# An antibody Fv against tRNA 2-thiouridine synthesizing protein A

Target, from Candidatus Competibacteraceae: MNAAHDPIHTLDLSGLVCPLPLLKTKQAMAKMAAGEVIRVIATDKSVVIDFRVFIDRFGHELIEFSEADEHFVFVLRKALAS

Starting antibody, heavy and light variable domains: VH: DVQLQESGPGLVKPSQSLSLTCSVTGYSITSSGIWNWIRQFPGNKLEWMGYIYADDFTVYNPSLKNRVSITRDTSKNQFFLKLNSVTAEDTARYYCTREKRYIGYWGQGTLVTVSA VL: DIVMTQSQKFMSTSVGDRVSITCKASQNLFNDLAWYQQKPGQSPKLLIYSVSTRHTGVPDRFTGSGSGTDFTLTINNMKSEDLADYFCQQGLIEPLTFGAGTKLELK

In silico complex, binder last:
Amino acid sequence: MNAAHDPIHTLDLSGLVCPLPLLKTKQAMAKMAAGEVIRVIATDKSVVIDFRVFIDRFGHELIEFSEADEHFVFVLRKALAS
Amino acid sequence: DVQLQESGPGLVKPSQSLSLTCSVTGYSITSSGIWNWIRQFPGNKLEWMGYIYADDFTVYNPSLKNRVSITRDTSKNQFFLKLNSVTAEDTARYYCTREKRYIGYWGQGTLVTVSA
Amino acid sequence: DIVMTQSQKFMSTSVGDRVSITCKASQNLFNDLAWYQQKPGQSPKLLIYSVSTRHTGVPDRFTGSGSGTDFTLTINNMKSEDLADYFCQQGLIEPLTFGAGTKLELK
């Protein structure tokens, strides 16, 4: 889970529905430096495909994905220079 | 070197369907990236129509009111646009594109005229 | 939908000039802004993405700037091959939207 003591950005988007989870994740990541990590929590089922499109599209690294009790957790590392 | 080429009828009658093909060479459409259709109207206005992604996941511009569908044939390395119930207002140059972070690859575009 | 406004449809210019093309978004884009160049008879070509990052092969006389809702494409030392239409585009929220374009013309 937390692999280091470095701060992880955390974004809880529970209860939000498409397109807000992706929009808010993009907004948060726009403020992050390359290589920084964000943990995103969401409950809308659409995030599973929306985030996979987003991650692939922008070349971010999916460190961890989990699903339990209709909660979805994505841990992403922001892409380094392309 | 990725290349995209649009093809299809240049003239379509009102109320019929517009069908276009994007043939892709130099890159597999099953690889990373997003495959868009974008049209350009007389007067230069650009409109994003939608895209297709892995596992045939699609997203469409709501302005097209469910008239649009995008599909693909991975064995031919092609993806397709269908636009139903066309009117003269659908007259435009239609482009297929590949997007990864930005829309970096554009086809030449094909002009489609909707006229009786 | 996010509305992208390019207030000048035409701009007259001369070779060697510094030209600035503006684009205003109806809401904060958080740097998800690109510029495209389109010459007559050609498809659009990407110039700049993420507000200020030049695409590979784009001359350094093209610079992008701005933040939030207000963005500018600047061409320093205008060359004849830069005569074209220029479009801004937001990628923050689907549907993706473009400005109406600004055409550069010779005086």
């Amino acid at each position: 889970m937390n692999a280091a003591h470095d701060p992880i950005h955390t974004l809880d988007l529970s209860g939000l529905v498409c397109p807000l989870p992706l929009l808010k994740t993009k907004q948060a990541m726009a403020k992050m430096a390359a290589g920084e990590v964000i943990r995103v929590i969401a409950t809308d089922k659409s995030v599973v495909i929306d985030f996979r499109v987003f991650i692939d599209r922008f070349g971010h690294e999916l460190i961890e994905f989990s699903e339990a009790d209709e909660h979805f957790v994505f841990v992403l590392r922001k892409a380094l220079a392309s | 070197d990725v290349q995209l080429q649009e093809s299809g009828p240049g003239l379509v009658k009102p109320s019929q369907s517009l069908s276009l093909t994007c043939s892709v060479t130099g890159y597999s459409i099953t690889s990373s990236g997003i495959w868009n259709w974008i049209r350009q109207f007389p007067g230069n206005k650009l409109e994003w129509m939608g895209y297709i992604y892995a596992d045939d996941f699609t997203v469409y511009n709501p302005s097209l009111k469910n008239r649009v569908s995008i599909t693909r044939d991975t064995s031919k390395n092609q993806f397709f646009l269908k636009l139903n119930s066309v009117t003269a207002e659908d007259t435009a140059r239609y482009y297929c594109t590949r997007e990864k972070r930005y829309i970096g690859y554009w086809g030449q575009g094909t002009l489609v005229t909707v006229s009786a | 939908d996010i509305v992208m406004t390019q207030s000048q449809k035409f701009m007259s210019t001369s070779v060697g000039d510094r030209v600035s093309i503006t684009c205003k978004a109806s809401q904060n884009l958080f740097n998800d802004l690109a510029w495209y160049q389109q010459k007559p008879g050609q498809s659009p070509k990407l110039l700049i993405y993420s507000v200020s990052t030049r695409h590979t092969g784009v001359p350094d006389r093209f610079t992008g700037s701005g933040s939030g809702t207000d963005f500018t494409l600047t061409i320093n030392n205008m060359k004849s091959e830069d005569l074209a239409d220029y479009f801004c585009q937001q990628g923050l929220i689907e549907p993706l939207t473009f400005g109406a374009g600004t055409k550069l013309e010779l005086k």

The site is mostly helical, with one stretch running from Leu23 to Ala30 and another from Ile49 to Phe58. At the start, the light chain meets Leu23, Lys26 and Gln27, while the heavy chain meets Ile49, Val53, Asp56, Arg57 and Phe58. Residues labelled heavy or light belong to the antibody, and all others to the target. Numbering is sequential along each chain and follows no antibody scheme.

All structures and outcomes here are computed, and none has been measured. Each candidate is built from and compared with the incumbent, the best design so far.

## The loops around Asp56 and Arg57

Q: What happens with heavy R101T and light I93L?

A: Predicted affinity falls, and the starting design stays. In CDR-H3, heavy Thr101 keeps the arginine's backbone hydrogen bond with Arg57 and its packing on Phe58, and adds a hydrogen bond to the Arg57 backbone. In CDR-L3, light Leu93 loses the isoleucine's hold on Leu23. That lost hydrophobic contact is a plausible cause, but neither substitution is tested alone.

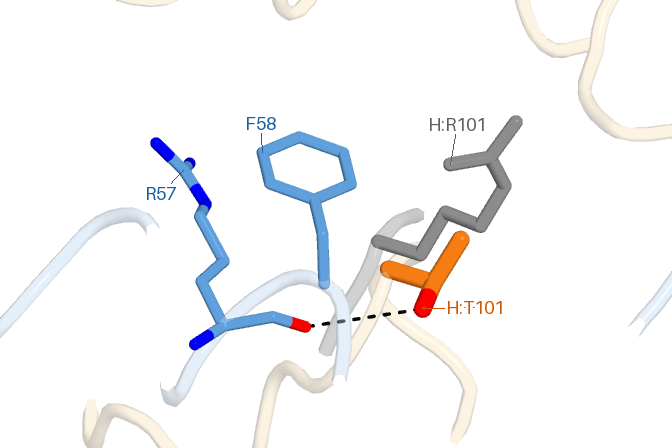
Heavy R101T near Arg57 and Phe58, with the old side chain gray, the new one orange and target residues blue. In every panel, a dashed line is a polar contact in that particular model; the text follows the consensus of the predictions, so the two can differ.

Q: How does heavy A54K with light N31E fare?

A: The modelled interaction gets stronger, and this candidate becomes the incumbent. Neither original residue has a steady target contact. Now heavy Lys54 in CDR-H2 forms a salt bridge with Asp56, while light Glu31 in CDR-L1 forms one with Lys78 and rests against Ala30. Complementary charge probably helps, though the credit cannot be divided.

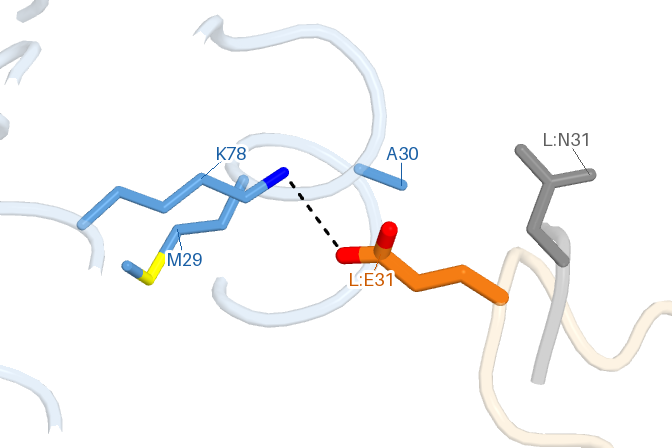
Light N31E with Met29, Ala30 and Lys78.

Q: What follows from heavy Y53F, heavy R101W and light I93L?

A: Predicted affinity is far lower, and all are discarded. The model cannot place the antibody reliably, so only the old contacts offer clues. Phenylalanine lacks the hydroxyl with which heavy Tyr53 can hydrogen-bond to Asp56, tryptophan puts a rigid bulk beside Phe58, and light Leu93 has already lost Leu23 once. Any of these could contribute.

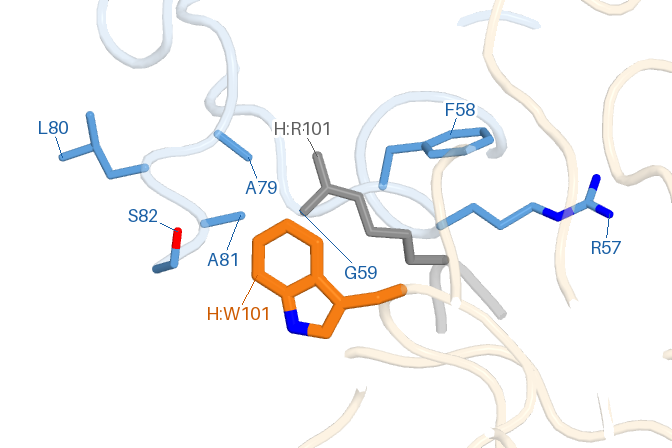
Heavy R101W with Arg57 to Gly59 and Ala79 to Ser82.

## CDR-H2 at Ile49 and Val53

Q: What does heavy F57N do on its own?

A: It is computed to be highly unfavorable and is dropped. Heavy Phe57 lies against Ile49 and Val53, and with asparagine no dependable bound arrangement emerges. A small polar amide is presumably a poor cover for these hydrophobic side chains.

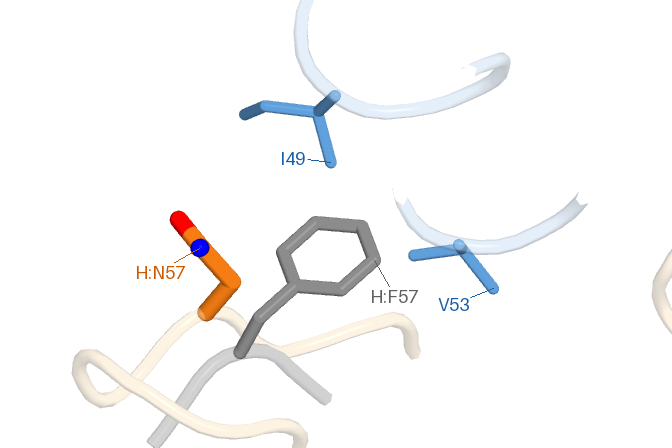
Heavy F57N beside Ile49 and Val53.

Q: And heavy F57L, together with light E31Q and light I93N?

A: Predicted affinity drops steeply, the placement is again uncertain, and the incumbent holds. Leucine keeps heavy position 57 hydrophobic but removes the ring. Light Gln31 lacks the charge that pairs with Lys78, and light Asn93 offers a polar group where isoleucine meets Leu23. With these changes combined, the result cannot show whether leucine alone would serve.

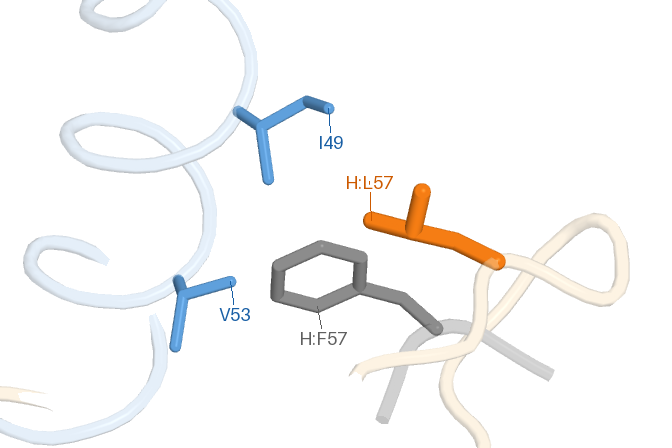
Heavy F57L beside Ile49 and Val53.

## The light chain from Gln27 to Phe58

Q: What comes of heavy Y102N with light F30Y?

A: Predicted affinity is about the same, so neither is kept. Heavy position 102, in CDR-H3, has no steady contact before or after. Light Tyr30 in CDR-L1 lies on Gln27 and Ala30 just as the phenylalanine does. Elsewhere, the heavy Gly33 backbone reaches Asp56, heavy Tyr51 meets Val53 and heavy Tyr53 meets Ile49, without any net benefit.

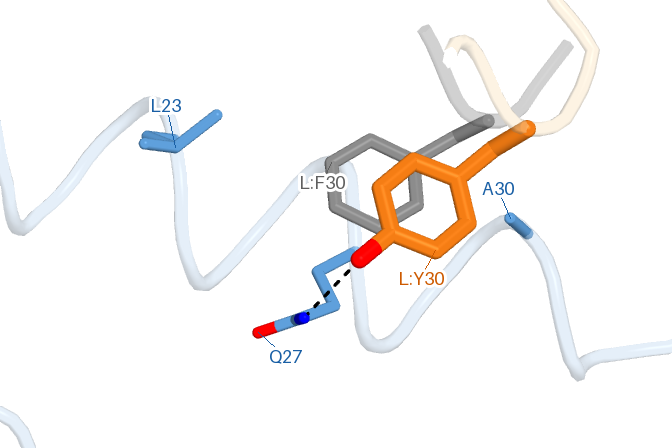
Light F30Y with Leu23, Gln27 and Ala30.

Q: How does light L96Y compare?

A: The modelled interaction is essentially unchanged, and the leucine stays. In CDR-L3, light Leu96 only grazes Arg57, whereas tyrosine packs against it and hydrogen-bonds to it. Heavy Gly33 and heavy Tyr53 gain contacts with Asp56 and Ile49 respectively, but heavy Ile34 loses its packing on Arg57. The gains and the loss may cancel.

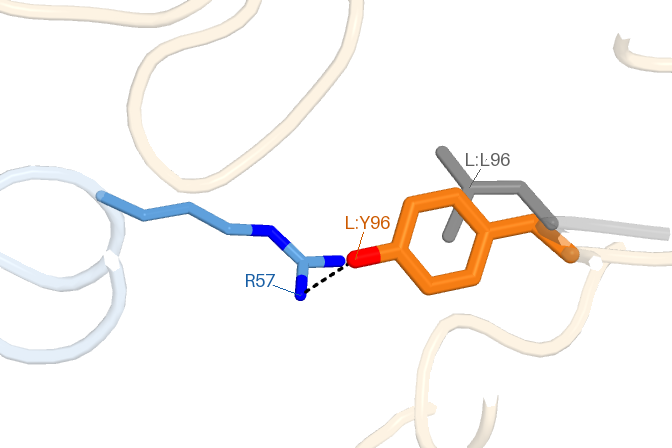
Light L96Y beside Arg57.

Q: What is the effect of light G91L?

A: Predicted affinity rises sharply, giving a new incumbent. Light Gly91 in CDR-L3 offers only a backbone hydrogen bond to Lys26. Leucine keeps that bond and adds packing on Arg57 and Phe58, probably filling space that glycine leaves empty.

The heavy chain's contacts shift too. Heavy Tyr53 gains Ile49 and Arg52, heavy Phe57 loses Val53, and heavy Lys100 loses its hydrogen bond to the Asp56 backbone. Heavy Lys54 gives up its salt bridge with Asp56 and sits near the like-charged Arg52. The new packing appears to outweigh these costs.

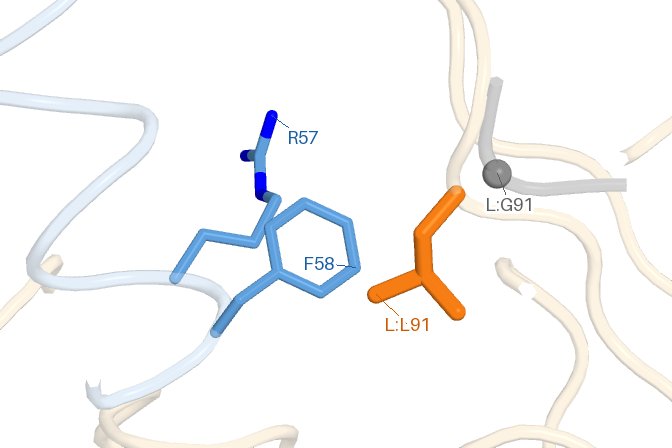
Light G91L with Arg57 and Phe58.

Q: What about light F30Y alone, on this incumbent?

A: It is computed to be neutral and is not adopted. Light Phe30 now touches Lys26 and Gln27, while tyrosine touches Gln27 and Ala30. Either ring seems to suit this surface, and the added hydroxyl finds no hydrogen bond to the target.

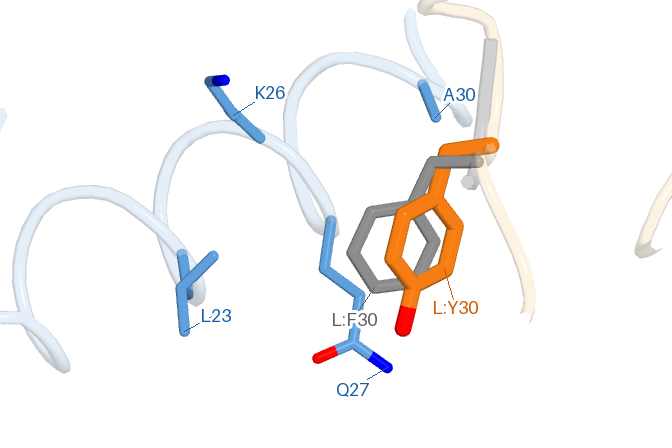
Light F30Y with Leu23, Lys26, Gln27 and Ala30.

## CDR-H2 and the light loops along the helices

Q: What results from heavy Y53N, K54W and F57M?

A: The modelled interaction gets much weaker, with no trustworthy pose, and the candidate is set aside. Heavy Tyr53 packs against Ile49, Arg52, Val53 and Asp56, and hydrogen-bonds to Asp56 and the Arg52 backbone. Asparagine is too short to cover all that. Methionine replaces the ring on Ile49, and tryptophan removes the like charge near Arg52 but adds bulk. Losing both existing rings is a likely, though unproven, explanation.

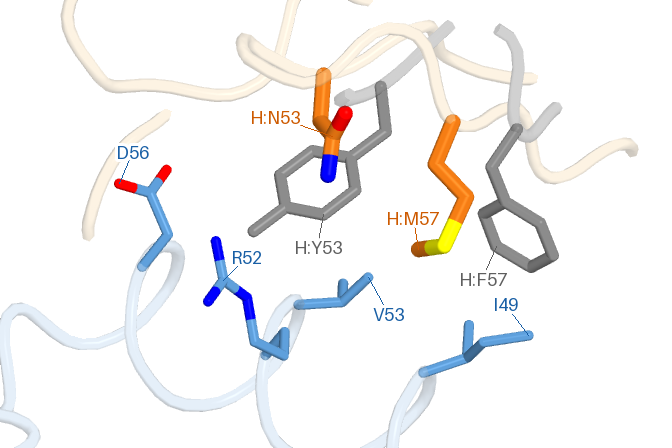
Heavy Y53N and F57M with Ile49, Arg52, Val53 and Asp56.

Q: Where do light E31V, D32H and L91Y lead?

A: Predicted affinity is much lower, no pose is reliable, and none is retained. The CDR-L1 substitutions remove the acids that form salt bridges, light Glu31 with Lys78 and light Asp32 with Lys26. Tyrosine may also be too large where light Leu91 fits against Arg57 and Phe58. Lost charge and crowding cannot be told apart here.

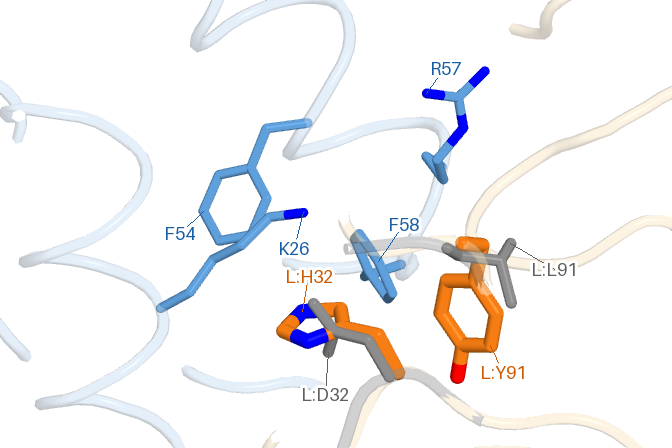
Light D32H and L91Y, laid onto the earlier design's pose, with Lys26, Phe54, Arg57 and Phe58.

Q: How do light L91V, I93W and E94L perform?

A: Together they are computed to be strongly unfavorable, and CDR-L3 stays as it is. No credible complex is available to inspect. Valine may fall short of the leucine's reach toward Phe58, tryptophan may crowd Leu23, and leucine cannot replace light Glu94's salt bridge with Arg57.

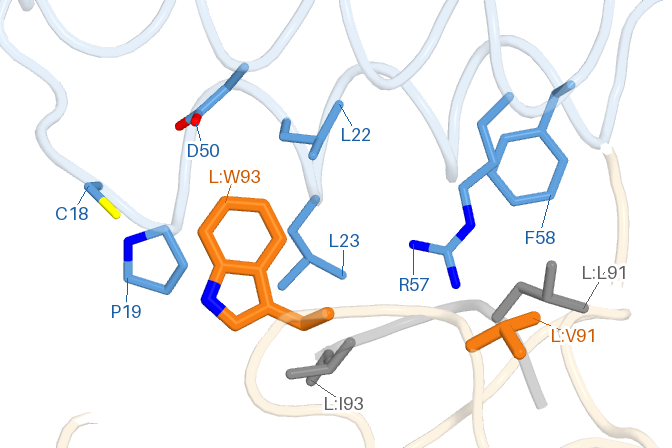
Light I93W and L91V with Cys18, Pro19, Leu22, Leu23, Asp50, Arg57 and Phe58.

## The heavy loops from Ile49 to Phe58

Q: What happens with heavy F57Y, R101A and Y102N?

A: Predicted affinity is higher, and this candidate takes over as incumbent. Heavy Tyr57 keeps a ring on Ile49 and regains Val53. Heavy Ala101 gives up the arginine's contacts with Phe58, Gly59 and the Leu80 backbone but retains backbone hydrogen bonds with Asp56 and Arg57, suggesting that the main chain matters most here.

Heavy Tyr102 by now bonds backbone to backbone with Arg57 and packs on Phe58. Asparagine does both and adds a hydrogen bond to the Phe58 backbone. Light Leu92 also picks up packing on Lys26. The gain belongs to the combination, since no substitution is isolated.

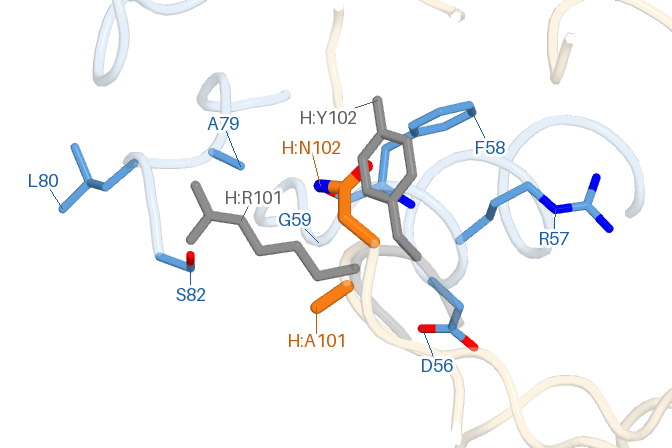
Heavy R101A and Y102N with Asp56 to Gly59, Ala79, Leu80 and Ser82.

Q: What do heavy I34Y and K100S bring?

A: Predicted affinity falls a long way, the pose becomes uncertain, and both are rejected. Heavy Ile34 in CDR-H1 nestles against Val53 and Arg57, where tyrosine may not fit. Serine removes heavy Lys100's salt bridge with Asp56. Either change could account for the fall.

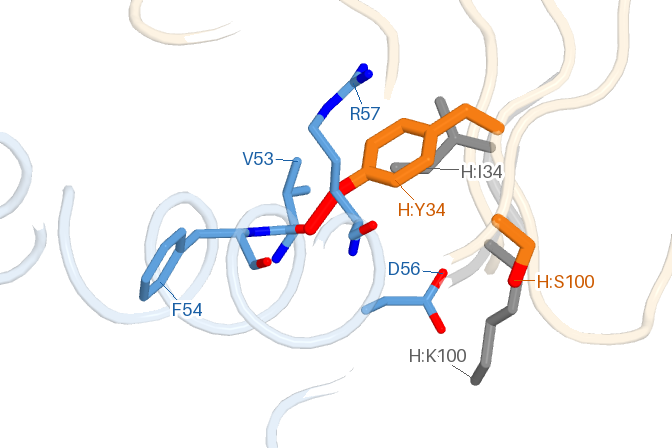
Heavy I34Y and K100S with Val53, Phe54, Asp56 and Arg57.

Q: What is the outcome of heavy N36S, heavy K54R and light F30Y?

A: The modelled interaction stays about level, and the incumbent remains. Heavy Asn36 in CDR-H1 only brushes Arg57, so serine loses little by having no steady contact. Heavy Arg54 leaves a positive charge near Arg52, as lysine does. Light Tyr30 again trades Lys26 for Ala30 while staying on Gln27.

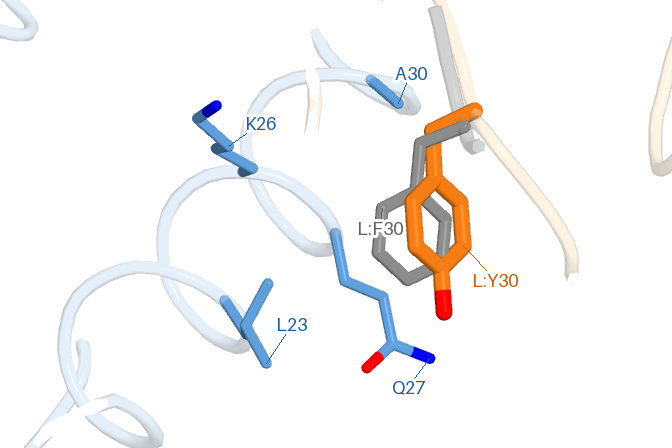
Light F30Y with Leu23, Lys26, Gln27 and Ala30.

## What this target wants

The best design carries heavy A54K, F57Y, R101A and Y102N, with light N31E and G91L. Its modelled interface is confident, and its predicted affinity is far higher than that of the starting design.

Final sequence: VH: DVQLQESGPGLVKPSQSLSLTCSVTGYSITSSGIWNWIRQFPGNKLEWMGYIYKDDYTVYNPSLKNRVSITRDTSKNQFFLKLNSVTAEDTARYYCTREKANIGYWGQGTLVTVSA VL: DIVMTQSQKFMSTSVGDRVSITCKASQNLFEDLAWYQQKPGQSPKLLIYSVSTRHTGVPDRFTGSGSGTDFTLTINNMKSEDLADYFCQQLLIEPLTFGAGTKLELK

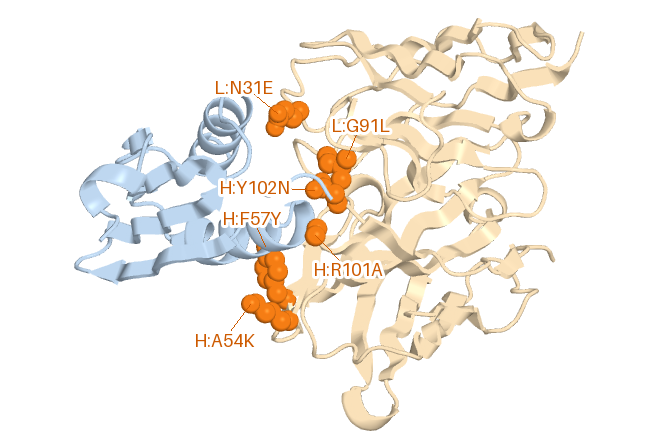
The whole final complex, with the target pale blue, the antibody pale orange and side chains that differ from the start as orange spheres.

The predictions favor hydrophobic cover for the helix from Ile49 to Phe58. The clearest evidence is for leucine at light 91, against Phe58, and a ring rather than asparagine at heavy 57, over Ile49 and Val53. Heavy Tyr53, heavy Ile34 and light Ile93 also look worth keeping, although they are changed only in combinations.

Around this packing, the models favor complementary charges: heavy Lys100 for Asp56, heavy Glu99 and light Glu94 for Arg57, light Asp32 for Lys26, and light Glu31 for Lys78. Backbone hydrogen bonds from heavy 101 and 102 and light 91 and 92 complete the interface, with alanine and asparagine sufficing at the heavy pair. Light 30 accepts phenylalanine or tyrosine, and light 96 leucine or tyrosine.

The predictions argue against combinations that strip the CDR-H2 rings, remove these salt bridges, or put large aromatics at heavy 34 or 101 or light 91 or 93.